# Mutating a nanobody against a TOPRIM domain protein

The target is a TOPRIM domain protein from the TACK group, possibly a single domain of it.

Target sequence: MGSRELLKSLMEWRDQISMRASSETVEIVVEGPKDKEALSLLGIKANYTYAGSLLRDVRELGERRVRGRTFIIMTDFDKEGMKIYGKLKTILTQYGGKLDEGPRNEYRRRGFPKLIEELRGFLERRFPDWDLLLNSQLD

Starting nanobody, numbered sequentially along the chain: QLQLVESGGGLVQAGGSMRLSCAASGSSGFSSAGWHRQAPGKQRELVAAITVYSIYYDDSVKGRFTISRDNTKNTVYLQMNSLKVEDTAVYYCAREDPFAFRRRYWGQGTQVTVSS

Predicted starting complex, target first:
Amino acid sequence: MGSRELLKSLMEWRDQISMRASSETVEIVVEGPKDKEALSLLGIKANYTYAGSLLRDVRELGERRVRGRTFIIMTDFDKEGMKIYGKLKTILTQYGGKLDEGPRNEYRRRGFPKLIEELRGFLERRFPDWDLLLNSQLD
Amino acid sequence: QLQLVESGGGLVQAGGSMRLSCAASGSSGFSSAGWHRQAPGKQRELVAAITVYSIYYDDSVKGRFTISRDNTKNTVYLQMNSLKVEDTAVYYCAREDPFAFRRRYWGQGTQVTVSS
């Protein structure tokens, strides 16, 4: 895949998740502040929630924490991140929270970095002017 | 400044159809767009989204609603068929400006009322 096609793929993924997370009742779940920073840098404006905090809140509050809310889980794709994803999927489903797996599945399919926090370095190494390119319109 | 104008709402009987339009001015290109709805006493929810290469629908509207766009008119549409009373809501168009640090813009909303 050429560099222009890779950037287009990332921009399409970014646009889709940003719109799907645009409602106040949708939360993007990340592992830590560096992951939030990496996604925010792409211009994904959303309600970010930390996986550890969410797990604790659901154990304490149950259905009240998740009713009427949708969760997009963007934990890492390494062994630990996949374990966290499994725990979240189980507990959110148990208490009736809605899980939107589309953005996570597309991220994996498109072959982006397994660690979410590495997105910035990935962009900087591949596209030195990435900040200007991310704000450009595609033909 | 990007401005969004929704139109096409109103009253319709259950089982009927309606098309909403969201026209954008001041934009020179494609941006992603979405339709949201907010029923009385409920939170705003995304119904459909469209980008350059993909479309998303909420499960509650799949097969009944169709999002589309006309780039020559810089307009996004929501065709709503087989309407149900539970589709009653204020419908909002949202759009992200590709040139202004991905700012998100909202229309004023258009009421859709489905009577039984």

All structures and binding effects here are computed predictions, and none has been tested by experiment.

1. What does Y56E, in the binder's CDR2, do? Result: The mutant underperforms the starting design in silico, so that design remains the template for further mutation. Binder Y56 rests against target R20. Glutamate could in principle pair with this arginine, but the mutant has no reliable modeled placement, suggesting that the aromatic ring is the better partner.

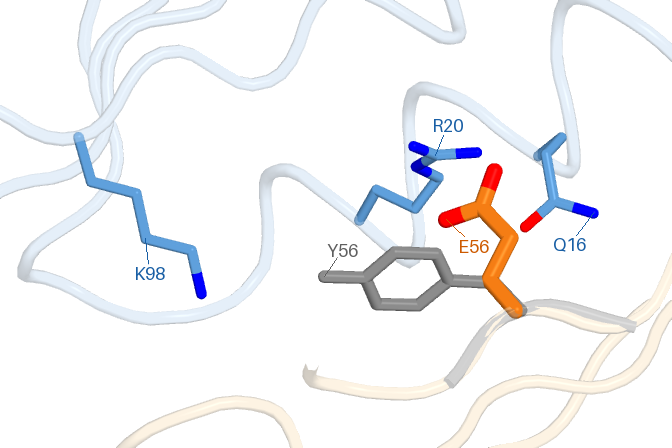
Y56E is overlaid on the template's pose near target Q16, R20 and K98, with the old side chain gray, the new one orange and target residues blue. Only one of the repeated predictions is pictured each time, with dashes for its possible hydrogen bonds; some don't hold up in repeat predictions, and the text doesn't count them.

2. How does the CDR2 pair Y53R/Y56E fare? Result: It also underperforms the template in silico. The binder gives up tyrosines that lie against target E12 and R20. Although each replacement is opposite in charge to its neighbor, no dependable complex emerges.

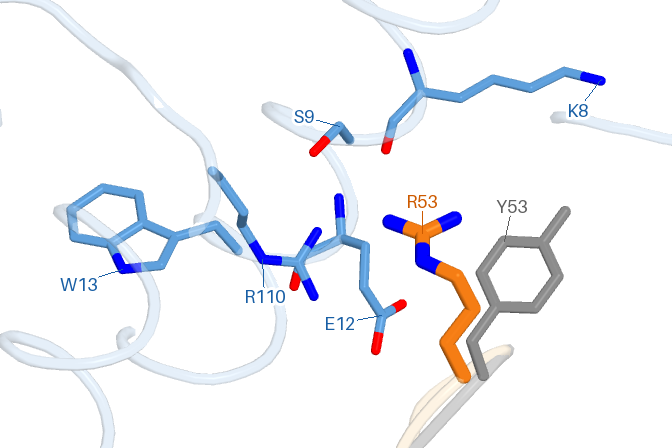
Y53R is overlaid on the template's pose near target K8, E12 and W13.

3. What about Y53S/S54K, in the same loop? Result: In silico, the template outperforms this mutant. Binder Y53 leans on target E12, while binder S54 hydrogen-bonds to target E12 and Q16. The mutant's position is uncertain, and either change could disturb this polar network.

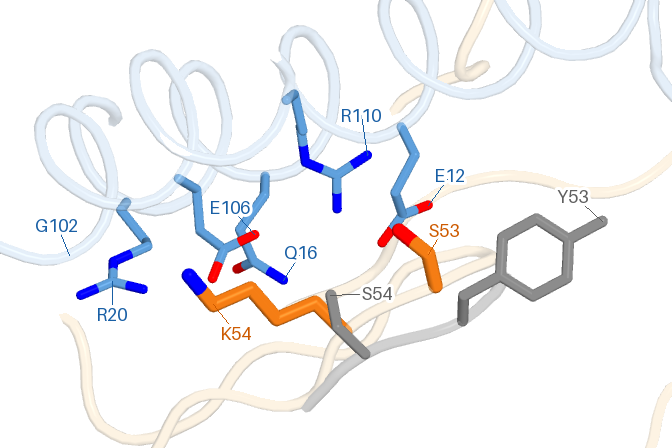
Y53S/S54K is overlaid on the template's pose near target E12, Q16 and R20.

4. What happens with D97S, in CDR3? Result: The mutant underperforms in silico. Binder D97 has no persistent contact with the target, yet with serine there the nanobody cannot be placed reliably. The contacts do not explain the loss.

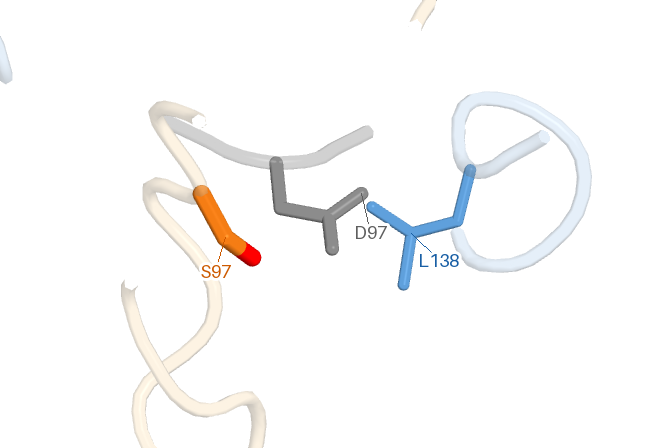
D97S is shown with target L138.

5. How does T51Y, in CDR2, compare? Result: It underperforms the template computationally. Binder T51 hydrogen-bonds to target E12 and fits against target D15 and Q16. Tyrosine may be too large for this space, and the mutant finds no convincing binding position.

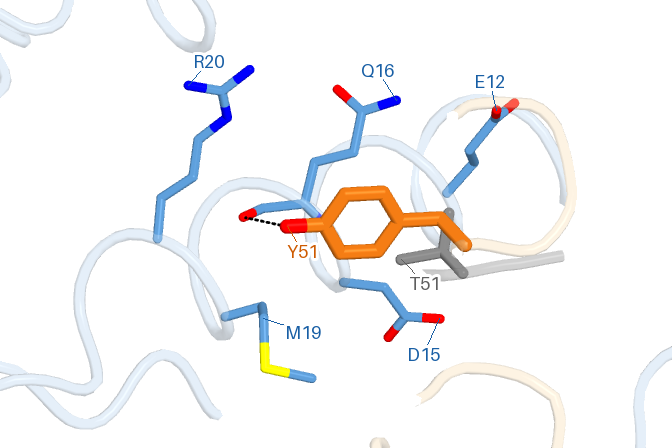
T51Y is shown with target E12, D15 and Q16.

6. What does S32D/S54M, spanning CDR1 and CDR2, do? Result: This pair underperforms in silico. Binder S32 grazes target D15 and M19, so aspartate may meet a like charge, while methionine cannot reproduce the side-chain hydrogen bonds of binder S54. The mutant complex is poorly defined, and either mutation could be responsible.

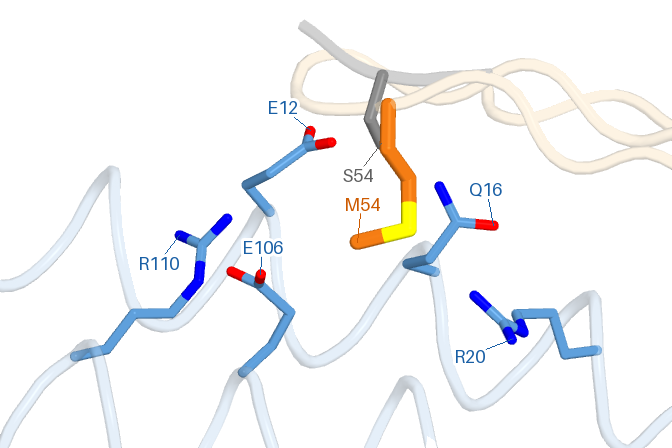
S54M is overlaid on the template's pose near target E12, Q16 and R20.

7. What about S32T/R95F, in CDR1 and CDR3? Result: The template again outperforms the mutant in silico. Both original binder residues lightly touch target M19, and the mutant has no trustworthy placement. Added branching at 32 or a rigid ring at 95 might fit poorly, but their effects cannot be separated.

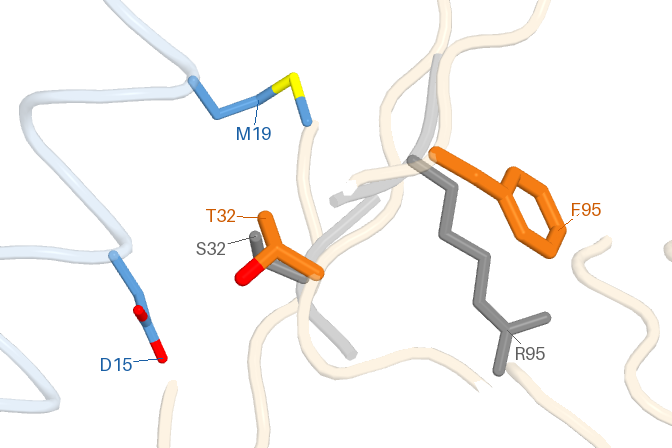
S32T/R95F is shown with target D15 and M19.

8. How does I55T, in CDR2, fare? Result: It outperforms the template in silico and takes its place. Binder I55 only brushes target Q16, and T55 makes no lasting contact. Elsewhere, binder R104 gains packing against target K45, and binder W106 against target S22. The benefit of the smaller, more polar residue therefore seems indirect.

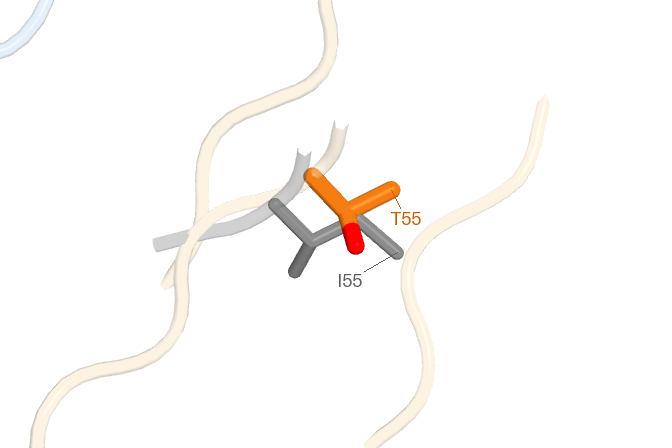
I55T is shown with no target residue close enough to draw.

9. What does Y53R/F99G, in CDR2 and CDR3, do? Result: This mutant outperforms the template by a wide margin in silico and is carried forward. Binder R53 loses the tyrosine's packing and backbone hydrogen bond with target E12, only skimming target E12 and D139. Binder F99 had rested against target Q137, whereas G99 lightly contacts target R14, L42, L134 and N135. Packing also disappears between binder H36 and target S22, and between binder R104 and target K45. These contacts do not explain the gain. Glycine may let CDR3 settle differently, but neither mutation is tested alone.

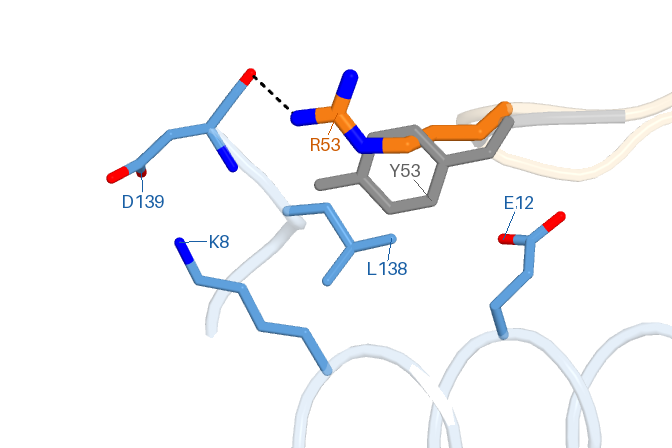
Y53R is shown with target K8, E12, L138 and D139.

10. How does V52K/Y56E, in CDR2, compare? Result: It underperforms the new template in silico. Binder V52 makes only glancing contacts, whereas K52 forms a salt bridge with target D139. Binder E56 forms another with target R20 and lies against target Q16, and binder F101 gains a backbone hydrogen bond to target K45. The new pairs may not repay the cost of stripping water from their charges and losing the tyrosine ring.

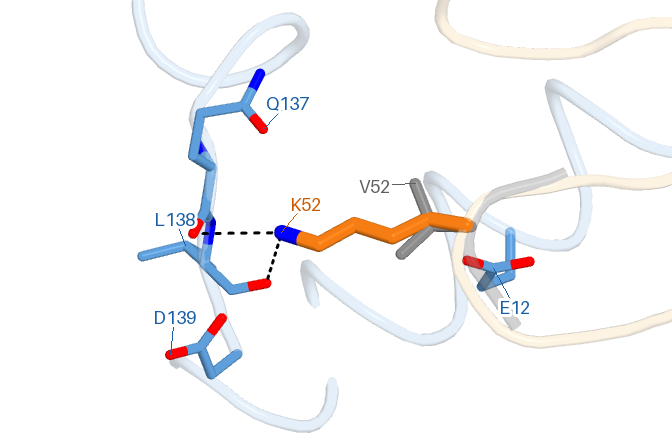
V52K is shown with target E12, Q137, L138 and D139.

11. What happens with G34F, in CDR1? Result: The mutant underperforms severely in silico. Binder G34 sits just within reach of target M19. A phenyl ring probably has no room there, consistent with the lack of a credible modeled complex.

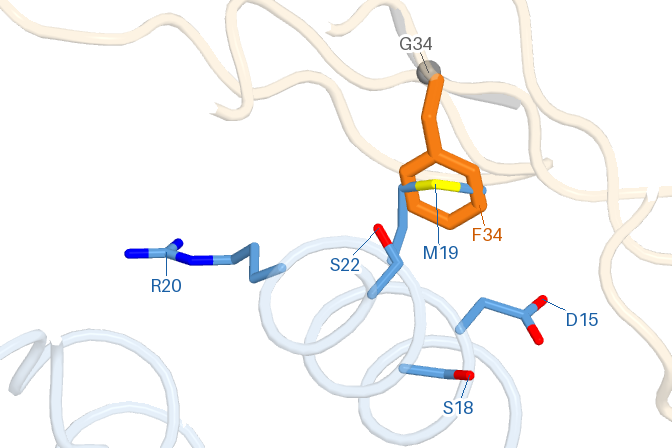
G34F is overlaid on the template's pose near target S18, M19 and S22.

12. What about A49S/R53Y, in CDR2? Result: The pair outperforms the template in silico and becomes the new one. Binder S49 lies against target M19, as alanine did. The restored Y53 recovers its packing and backbone hydrogen bond with target E12, and binder P98 gains contact with target Q137. The renewed E12 contacts plausibly help, although serine may contribute too.

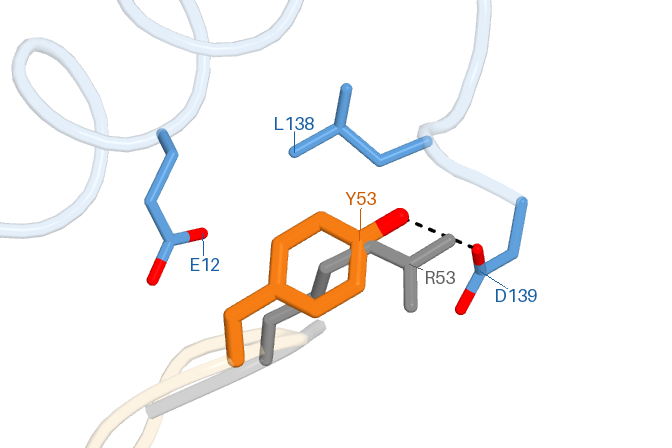
R53Y is shown with target E12, L138 and D139.

13. How does Y56E alone fare on this template? Result: In silico, it underperforms by a large margin. Binder E56 trades the ring's packing against target R20 for a salt bridge and contact with target Q16. Despite new contacts to target K8 and G68, the salt bridge from binder D58 to target K98 disappears. So does the packing of binder T51 and V52 against target Q16 and L138, respectively. Tyrosine appears to support the surrounding interface in a way glutamate cannot.

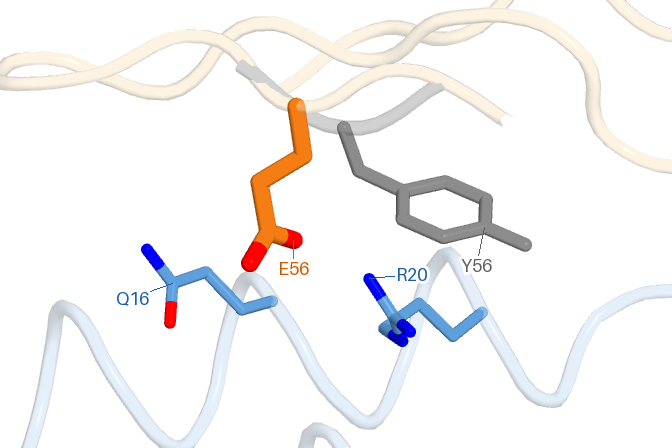
Y56E is shown with target Q16 and R20.

14. What does S31D, in CDR1, do? Result: The template outperforms it in silico. Binder S31 scarcely reaches target D15, whereas D31 presses against target D15 and L138, and binder T51 adds packing against target E12. Repulsion between the two aspartates probably outweighs the extra contact.

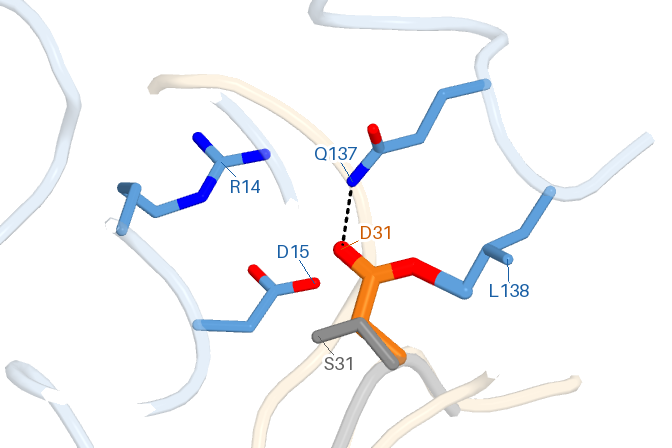
S31D is shown with target R14, D15, Q137 and L138.

15. How does S32F, also in CDR1, compare? Result: It greatly underperforms in silico. A small serine at the edge of target D15 and M19 becomes a bulky ring, and the binder's placement turns unreliable. Crowding is a plausible cause, as all three mutants that enlarge this residue lose ground, though two carry other mutations.

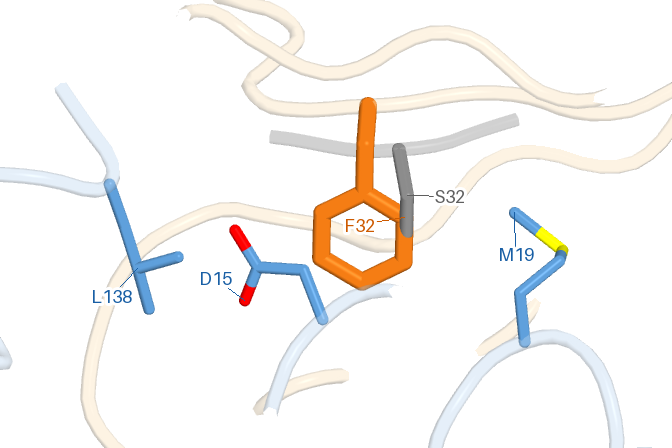
S32F is shown with target D15, M19 and L138.

16. What happens with V52N, in CDR2? Result: The mutant roughly matches the template in silico and is not carried forward. Binder V52 nestles against target L138, while N52 only brushes target E12 and Q137. Binder S31 gains a hydrogen bond to target D15, and binder S54 loses its backbone bond to target E12. These changes may cancel out.

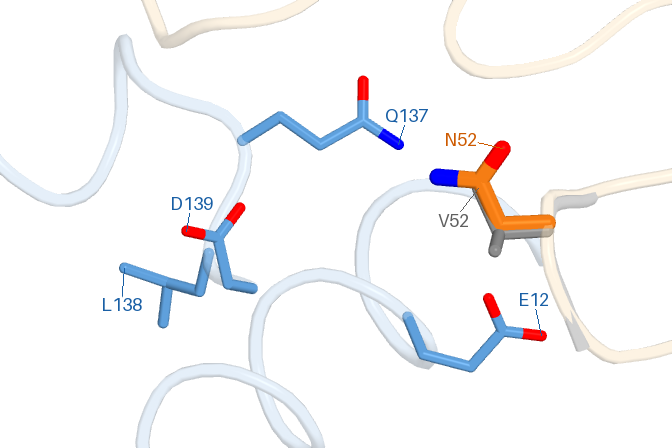
V52N is shown with target E12, Q137, L138 and D139.

The best design overall is mutant 12, which carries A49S/I55T/F99G relative to the starting nanobody. It far outperforms the start in silico, and its interface is predicted with confidence.

Final sequence: QLQLVESGGGLVQAGGSMRLSCAASGSSGFSSAGWHRQAPGKQRELVASITVYSTYYDDSVKGRFTISRDNTKNTVYLQMNSLKVEDTAVYYCAREDPGAFRRRYWGQGTQVTVSS

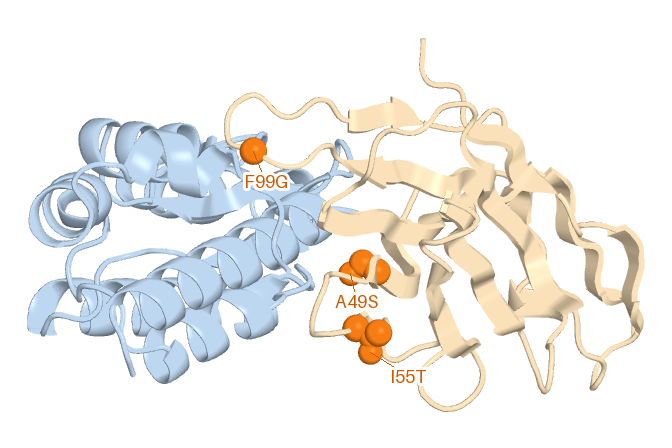
The final complex is shown with the target pale blue, the binder pale orange and the side chains that differ from the start as orange spheres.

What does this target want from a binder? The predictions favor small polar side chains facing the helix that carries target E12, D15 and Q16. Binder T51 and S54 supply hydrogen bonds there, flanked by Y53 against target E12 and Y56 against target R20. Target M19 is surrounded by binder L46, S49, A94 and E96, and the acidic binder D58 pairs with target K98.

In CDR3, the favored design uses E96 and R104 to hydrogen-bond with target S18, and R102 to form a salt bridge with target D15, although no mutant tests these positions. Binder P98 and the backbones of F30 and A100 engage the target around N135 and Q137. The predictions also favor threonine at binder position 55, while glycine at 99 and serine at 49 are supported only as members of pairs. Position 52 accepts valine or asparagine.

The predictions disfavor bulky rings at binder positions 32, 34 and 51, an acid beside target D15, and serine in place of binder D97. They also consistently disfavor exchanging binder Y56 for glutamate, even when the modeled salt bridge forms.